The target is a DUF6702 family protein from Colwellia.

Target sequence: MSILNIGKVIPLMMFILWANLSFAHQQKSAETTMLISKDAKTLEVSHRFYLHDTEHAVHTLFDKKADILNSKKTQQQFADYVAKQFLVRSLDDKPLALSEVGYETEGKFFWVYQEVELPEELPGLKLYNGSLRDLWPTQINMVNIEGKGNIRTLYFDKNQDWLEVSF

Starting minibinder sequence: MEIFEEVFRKAVEKYRDYDFDKESFRRRLMFAYFRAKREAGGDDEALYEYLRNFYLYYFKYYIERRLKEEEQ

The two are predicted to dock like this:
Amino acid sequence: MSILNIGKVIPLMMFILWANLSFAHQQKSAETTMLISKDAKTLEVSHRFYLHDTEHAVHTLFDKKADILNSKKTQQQFADYVAKQFLVRSLDDKPLALSEVGYETEGKFFWVYQEVELPEELPGLKLYNGSLRDLWPTQINMVNIEGKGNIRTLYFDKNQDWLEVSF
Amino acid sequence: MEIFEEVFRKAVEKYRDYDFDKESFRRRLMFAYFRAKREAGGDDEALYEYLRNFYLYYFKYYIERRLKEEEQ
Repeated sequence: MSILNIGKVIPLMMFILWANLSFAHQQKSAETTMLISKDAKTLEVSHRFYLHDTEHAVHTLFDKKADILNSKKTQQQFADYVAKQFLVRSLDDKPLALSEVGYETEGKFFWVYQEVELPEELPGLKLYNGSLRDLWPTQINMVNIEGKGNIRTLYFDKNQDWLEVSF
Repeated sequence: MEIFEEVFRKAVEKYRDYDFDKESFRRRLMFAYFRAKREAGGDDEALYEYLRNFYLYYFKYYIERRLKEEEQ
């Protein structure tokens, strides 16, 4: 009669889980926060990219010698690229045309900032976020929406579709 | 960005005893900075004053709560 040693299976499963978490920390990702202002008149959008990822991205997207750290032209090109990849509509499919606010290198990140005036009534949003997914199919773009009820979180991953949130 | 970073550091130091989300505050101050920069037309004193008034308003809630707690 053989004895099944379950105690050895559990530690192996935990190691596999830890290994997967480590690979998730290396996964291509970006984070966007959309803040509806307190008076509900303005939507502020902050995109956070790992600086290292943007260094590689601008070489592929623009020029082998593009320099995201030191070239204002390259920084502007990347901000323009982000603006083309991040689209916002109301639930009735009316575009909300985001305006550039600025961009900066801060810490380990490159930041892109946008804003738009909101209609008086905003029952929800439709979003598209394709940033860096045209380069890396494994890129995951997380979007947090704050300032109207509970925080909503959307993930743009394996499917390049519009996602929707109702308030 | 020299004025922005100075104001950010001053605000964080002034309110260091509050438990606030510094990243969220920085983002809000950044939007205020760009808005003020468009309106100030290169007037650094006006830009600094605008940003200072912004963070005083941002922290108004925490200041009022702290003062009430100190009166106990």

All structures and outcomes described here are computed predictions, and none has been measured.

If the binder mutations Y18E and K37V are tested together, the candidate should come out ahead of the starting design. Neither position 18, in a loop, nor position 37, in helix 2, holds a steady contact with the target before or after, so contacts do not explain the gain. This candidate becomes the template, the best design so far and the basis for further mutations.

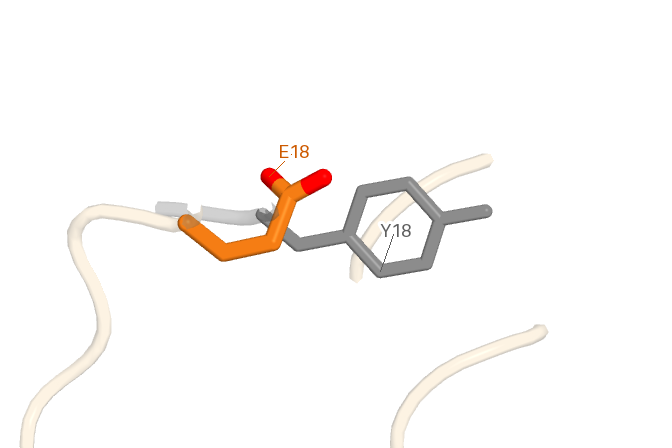
Y18E is shown with the old side chain in gray and the new in orange; target residues, blue in close-ups, are too distant to appear. Each close-up shows one of several predicted models, with close polar atoms joined by dashes; the description keeps to bonds found in a majority of the models.

What is modeled next is S24Q, F31M and F34L, all in helix 2, and the combination appears to enhance binding. Where S24 has no lasting partner, Q24 reaches the target's L35 and hydrogen-bonds to its E146. M31 keeps the phenylalanine's contacts with target E44, V101 and Y113, though not Q114, and L34 covers target V101, G102 and Y113 as F34 does.

Elsewhere, binder R27 gains packing against target T33 and a salt bridge to E146. Binder E5 no longer lies near the like charge of target E104, and binder E23 loses touch with target W111. The new polar links and more adaptable nonpolar side chains may both help, but their shares cannot be separated. All three mutations enter the template.

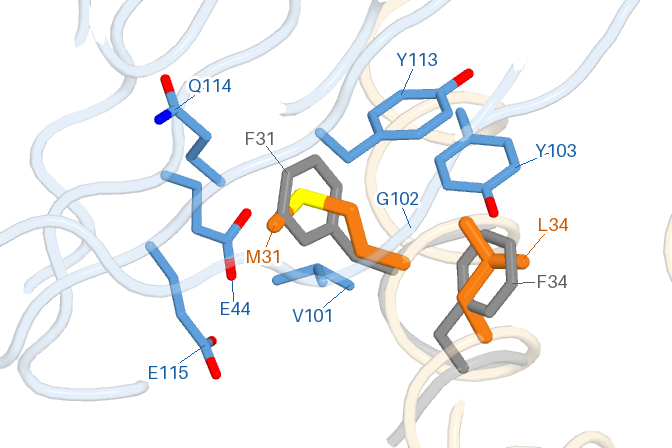
F31M and F34L are shown with target residues including E44, V101, G102 and Y113.

The interface after M30F, M31Q and L34V is predicted to be far less stable, and the candidate cannot be placed reliably on the target. In the template, M30 lies against target E104 and Y113, and M31 and L34 also touch that tyrosine. A rigid ring, a polar amide and a shorter branched side chain may together spoil this nonpolar cluster. The template is unchanged.

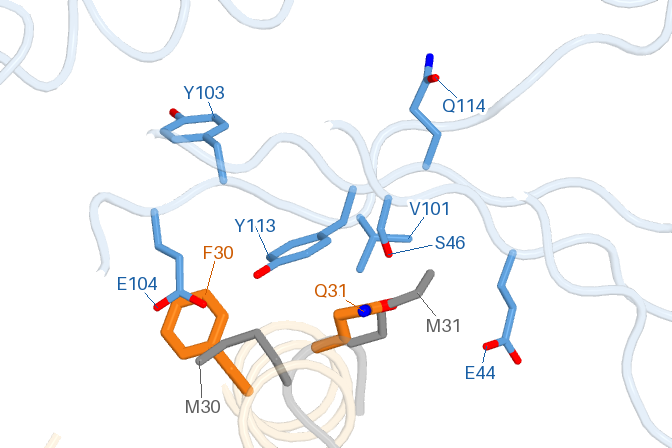
M31Q and M30F appear with target E44, V101, E104 and Y113.

A candidate carrying R26I, M30R and M31Y should fall far behind the template. It has no dependable docked position, so only the former contacts offer clues. Binder R26 pairs with target E104 and rests against E106, and isoleucine cannot supply its charge. The other mutations bring charge and bulk to the cluster around target Y113. None is kept.

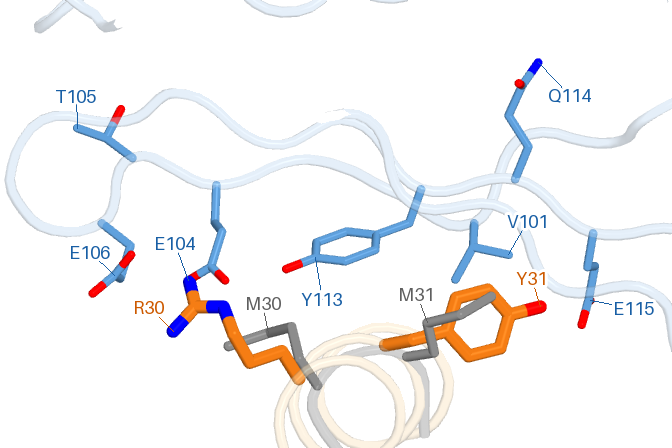
M31Y and M30R are overlaid on the template's pose beside target V101, E104 and Y113.

Modeling R27N and M31K with Y61R in helix 3 suggests severely impaired binding, with no clear binding mode. The template's R27 lies along target T33 and W111 and ends in a salt bridge to E146, a double role for which asparagine is probably too short and lacks the charge. M31K places a charge in the nonpolar cluster, while the replaced Y61 only grazes target D39. The template stands.

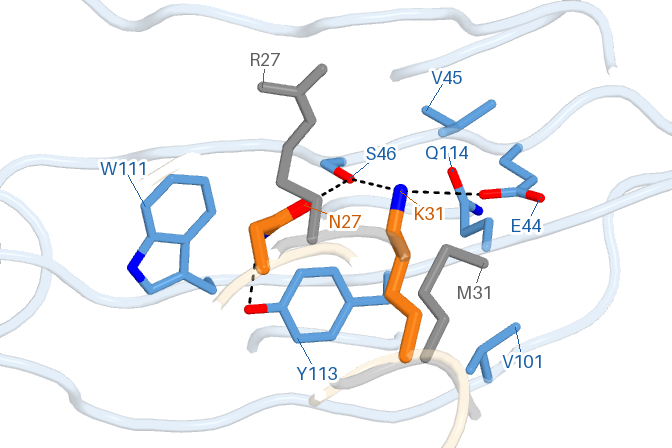
M31K and R27N are drawn with target E44, V101, W111 and Y113.

After R27L and R38K, the modeled interface is plausibly much less stable, and its geometry is uncertain. Leucine offers a nonpolar surface but cannot replace the salt bridge to target E146. The template's R38 hydrogen-bonds to the backbone of target E100, which lysine could in principle also do, making R27L the likelier cause. The pair is dropped.

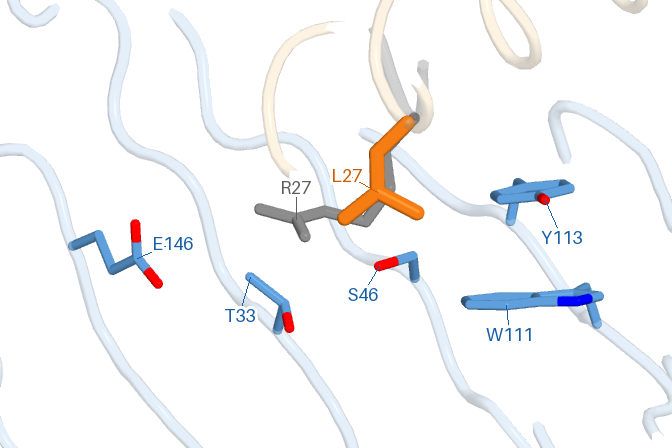
R27L is shown among target T33, S46, W111, Y113 and E146.

If R26W and R28M are tested, the candidate should trail the template by a wide margin. Binder R28 normally leans on target L35 and pairs with E44, much as binder R26 pairs with target E104. Both replacements are large but neutral, which suggests that bulk is no substitute for charge beside these glutamates. No trustworthy complex emerges, and neither mutation is retained.

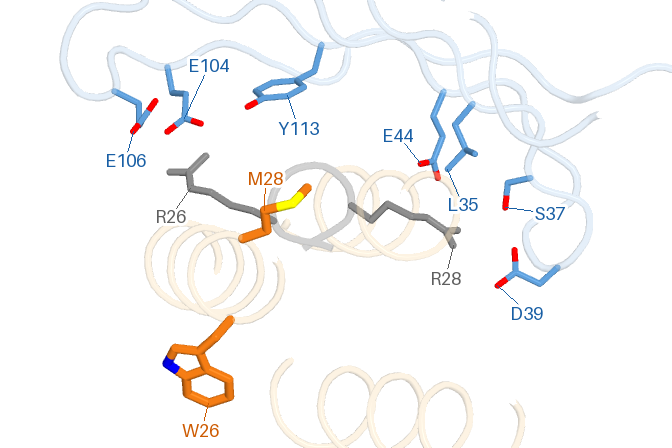
R26W and R28M are superimposed on the template's pose near target L35, E44, E104 and E106.

The case modeled here is Q24A with M31K, and it appears to impair binding greatly. A24 gives up the contacts with target L35 and E146. K31 forms a salt bridge to target E44 and a hydrogen bond to S46, and it still touches Y113, but it leaves V101. Binder R27 loses target T33 and E146, binder M30 loses target Y113, and binder E23 approaches the like charge of target E106. A new salt bridge apparently cannot repay so many losses around it, and the template stays.

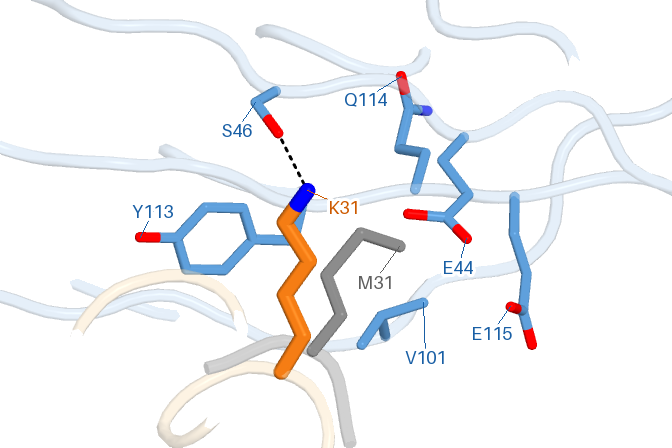
M31K appears with target E44, S46, V101 and Y113.

With R28L, M31D and L34G, the interface is expected to be far less stable, and the binder's placement is unresolved. R28L removes a positive partner of target E44 just as M31D brings a negative charge near it. Glycine has no side chain to cover target V101 and G102, and it also tends to loosen helices. Any of these could contribute, and all are discarded.

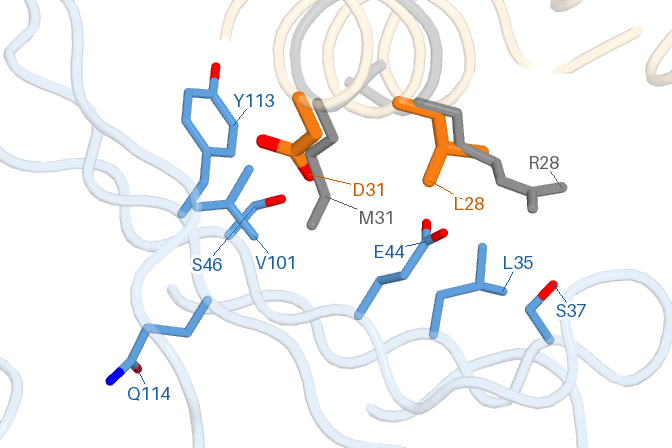
M31D and R28L are laid onto the template's pose with target L35, E44, V101 and Y113.

Put to the test, D17K with Y61N should outperform the template. Loop position 17 has no stable target contact with either side chain, and N61 brushes target D39 as lightly as the tyrosine does. A more positive binder might suit this acidic site, but the direct contacts leave the improvement unexplained. Both mutations join the template.

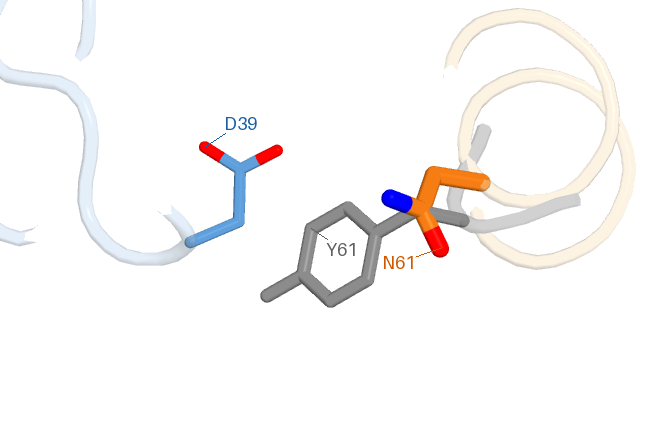
Y61N is shown beside target D39.

When R38K and E71Q are modeled, binding appears essentially unaffected. K38 hydrogen-bonds to the backbone of target V101, whereas the arginine uses that of E100, so either donor seems able to serve at this strand. Binder position 71, in helix 3, has no persistent contact in either form. The template is retained.

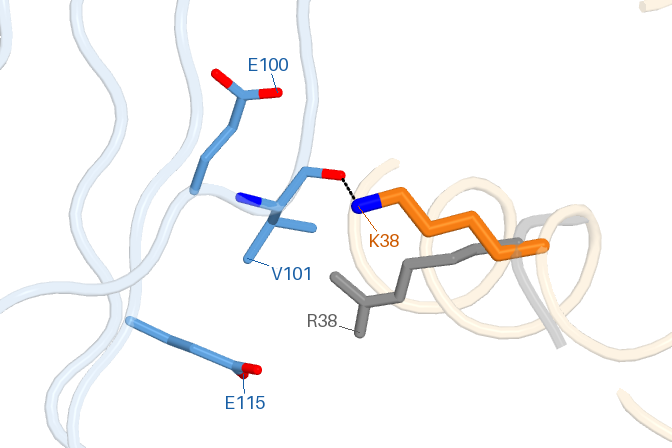
R38K is drawn with target E100, V101 and E115.

The computed interface after the binder mutations E39K and D44E is plausibly less stable. These positions, in helices 2 and 3, do not engage the target steadily before or after. Binder R27 loses its contact with target S46, and binder R28 its hydrogen bond to target S37, although binder D21 also escapes the like charge of target E146. The harm seems indirect, and added positive charge is evidently no guarantee of improvement. Neither mutation is kept.

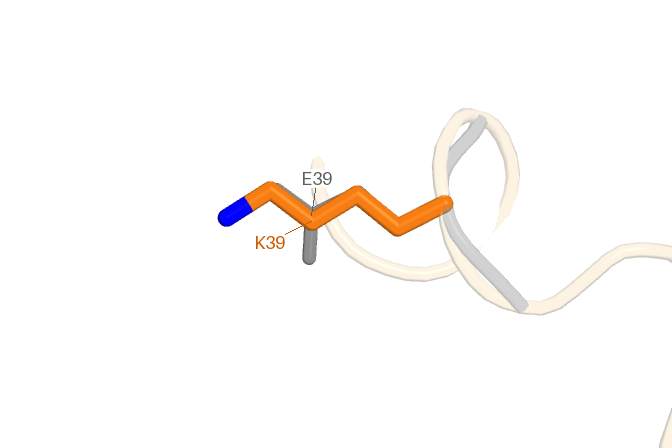
E39K is shown with no target residue near enough to draw.

If M1N and L56K are tested, the candidate should come out about level with the template. The binder's first residue loses a glancing contact with target E104, and position 56 in helix 3 has no regular partner on the target either way. Little changes at the interface, and the template remains as it is.

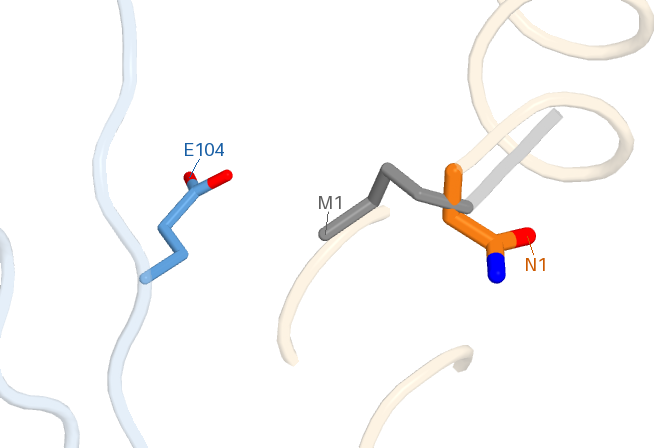
M1N appears with target E104.

In the model, K10E combined with R38K appears to weaken binding. Binder K38 preserves the hydrogen bond to the backbone of target E100. In helix 1, E10 now skims the target's own K38, with which binder E13 gains a salt bridge. Binder R26 adds contacts with target W111 and Y113, but binder R28 loses its hydrogen bond to target S37. Since R38K is tolerated alongside E71Q, suspicion falls on K10E or the pairing, though the contacts give no clear reason. The candidate is set aside.

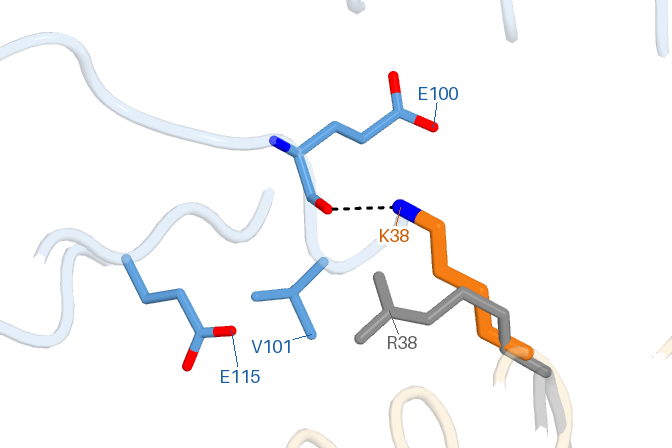
The binder's R38K is shown next to target E100, V101 and E115.

The interface following R27W and M31Q is predicted to be much less stable, with no well-defined arrangement of the partners. Tryptophan cannot reproduce the arginine's salt bridge to target E146 and may fit poorly among T33, S46 and W111. Glutamine resembles methionine in length but would present a polar end to target V101 and Y113. The template carries on unaltered.

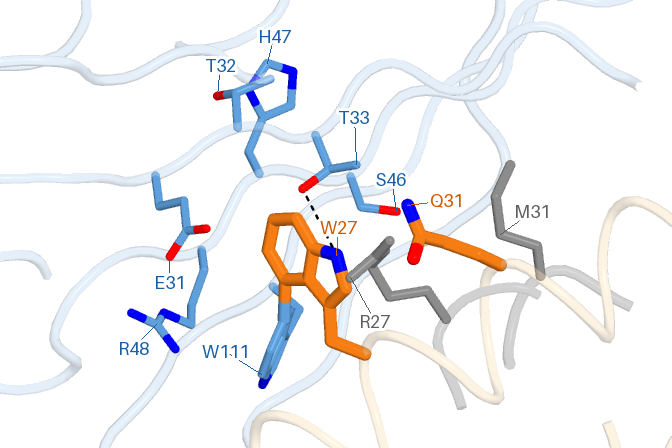
R27W and M31Q are drawn with target T33, S46, R48 and W111.

A test of R27E, R35E and R38Y should leave the candidate far behind the template. Binder R27 pairs with target E146, and binder R35 with target E44 and E115, so the charge reversals probably turn attraction into repulsion. R38Y also removes the arginine that bonds to the target's backbone. No credible docking is found, and the mutations are rejected.

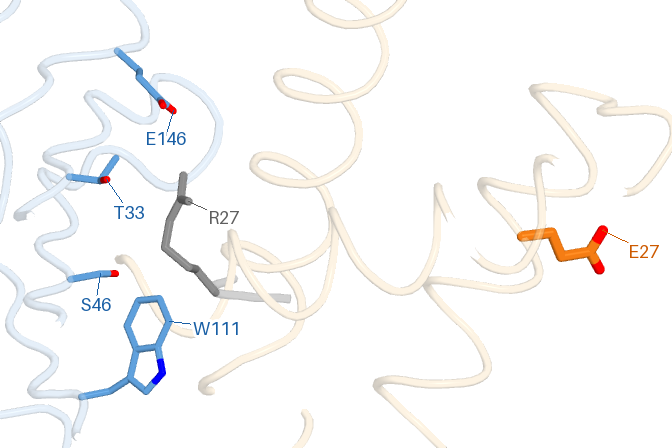
R27E is overlaid on the template's pose among target T33, S46, W111 and E146.

What is modeled in this case is R28I, M30H and M31W, and binding appears to suffer heavily. Isoleucine can make neither the salt bridge to target E44 nor the hydrogen bond to S37. Stiff rings may also adapt less well than methionines around target Y113, although the starting design does accommodate F31. The new contacts cannot be assigned with confidence, and the template holds.

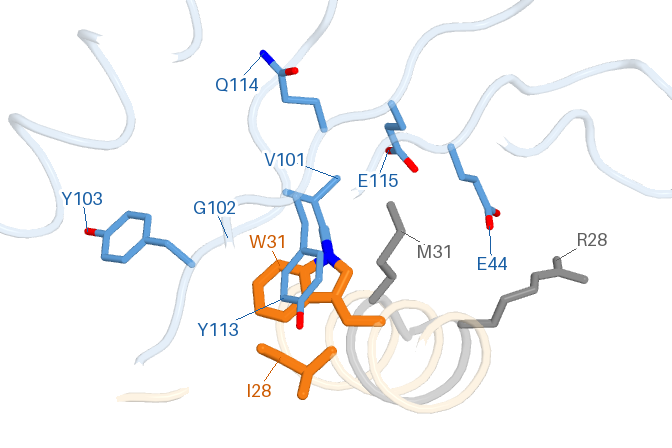
M31W and R28I appear with target E44, V101, Y113 and E115.

After R26K and R35L, the predicted interface is far less stable and the binder's position is in doubt. Lysine keeps the charge that faces target E104, but with less reach and fewer hydrogen-bond donors than arginine. Leucine forfeits the salt bridges to target E44 and E115. That is the more drastic chemical change, though the pair does not isolate it. Neither is adopted.

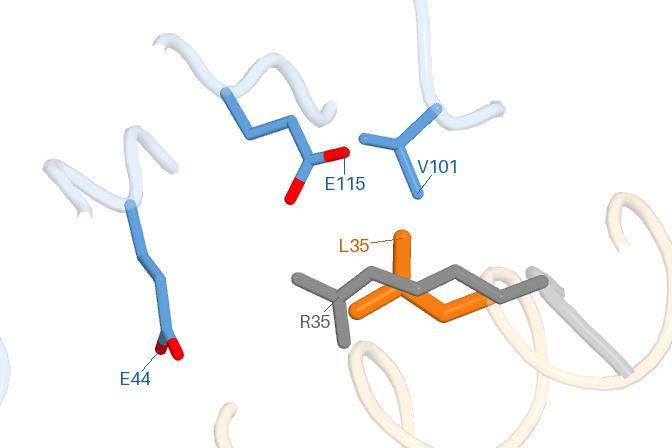
R35L is shown with target E44, V101 and E115.

If L34I and R35E are tested, the candidate should rank far below the template. No reliable bound structure is obtained, but binder E35 would face target E44 and E115, making repulsion a likely cause. Isoleucine branches closer to the backbone than leucine and may also sit differently on target V101, G102 and Y113. Both mutations are left out.

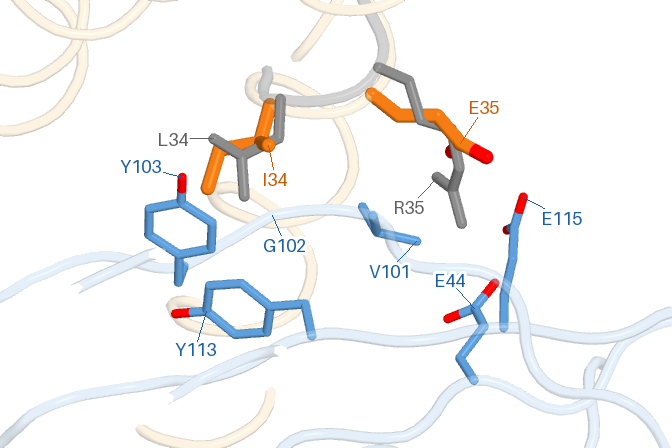
L34I and R35E are drawn with target E44, V101, G102, Y113 and E115.

The best design overall carries Y18E, K37V, S24Q, F31M, F34L, D17K and Y61N. It is predicted to be far better than the start, and its interface is modeled with confidence.

Final sequence: MEIFEEVFRKAVEKYRKEDFDKEQFRRRLMMAYLRAVREAGGDDEALYEYLRNFYLYYFKNYIERRLKEEEQ

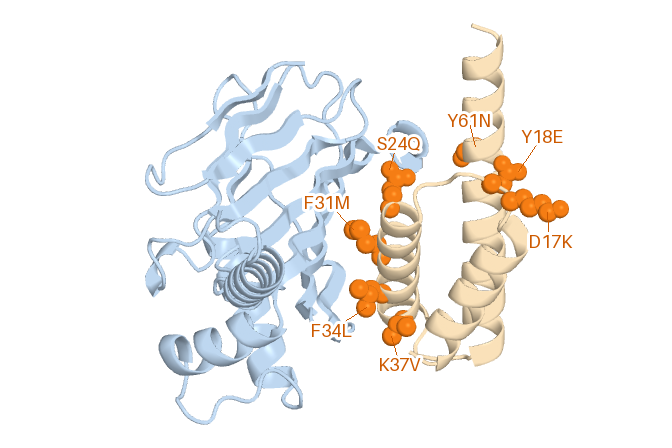
The whole final complex shows the target in pale blue and the binder in pale orange, with side chains that differ from the start as orange spheres.

The predictions favor a binder that lays helix 2 against the target's strands, with a nonpolar center bordered by long, positive side chains. At the center, binder M30, M31 and L34 gather around target Y113, with the latter two also covering V101. Around them, binder R26 pairs with target E104, R27 with target E146, R28 with target E44, and R35 with target E44 and E115. Arginine probably suits this surface because it can pack and pair at once, as R27 does over target W111 and R28 over target L35. At the edges, the favored design has glutamine at position 24 to reach target E146, and a hydrogen-bond donor at position 38 for the target's backbone, where lysine is tolerated in one of its combinations.

The predictions disfavor neutral or acidic replacements for the salt-bridging arginines, and charged, polar or bulkier replacements in the nonpolar center. They also favor keeping leucine at position 34 over valine, isoleucine or glycine. Because the mutations come in groups, this pattern is better supported than the role of any single residue. Positions away from the contact face allow more freedom, but changes there can still move predicted binding in either direction.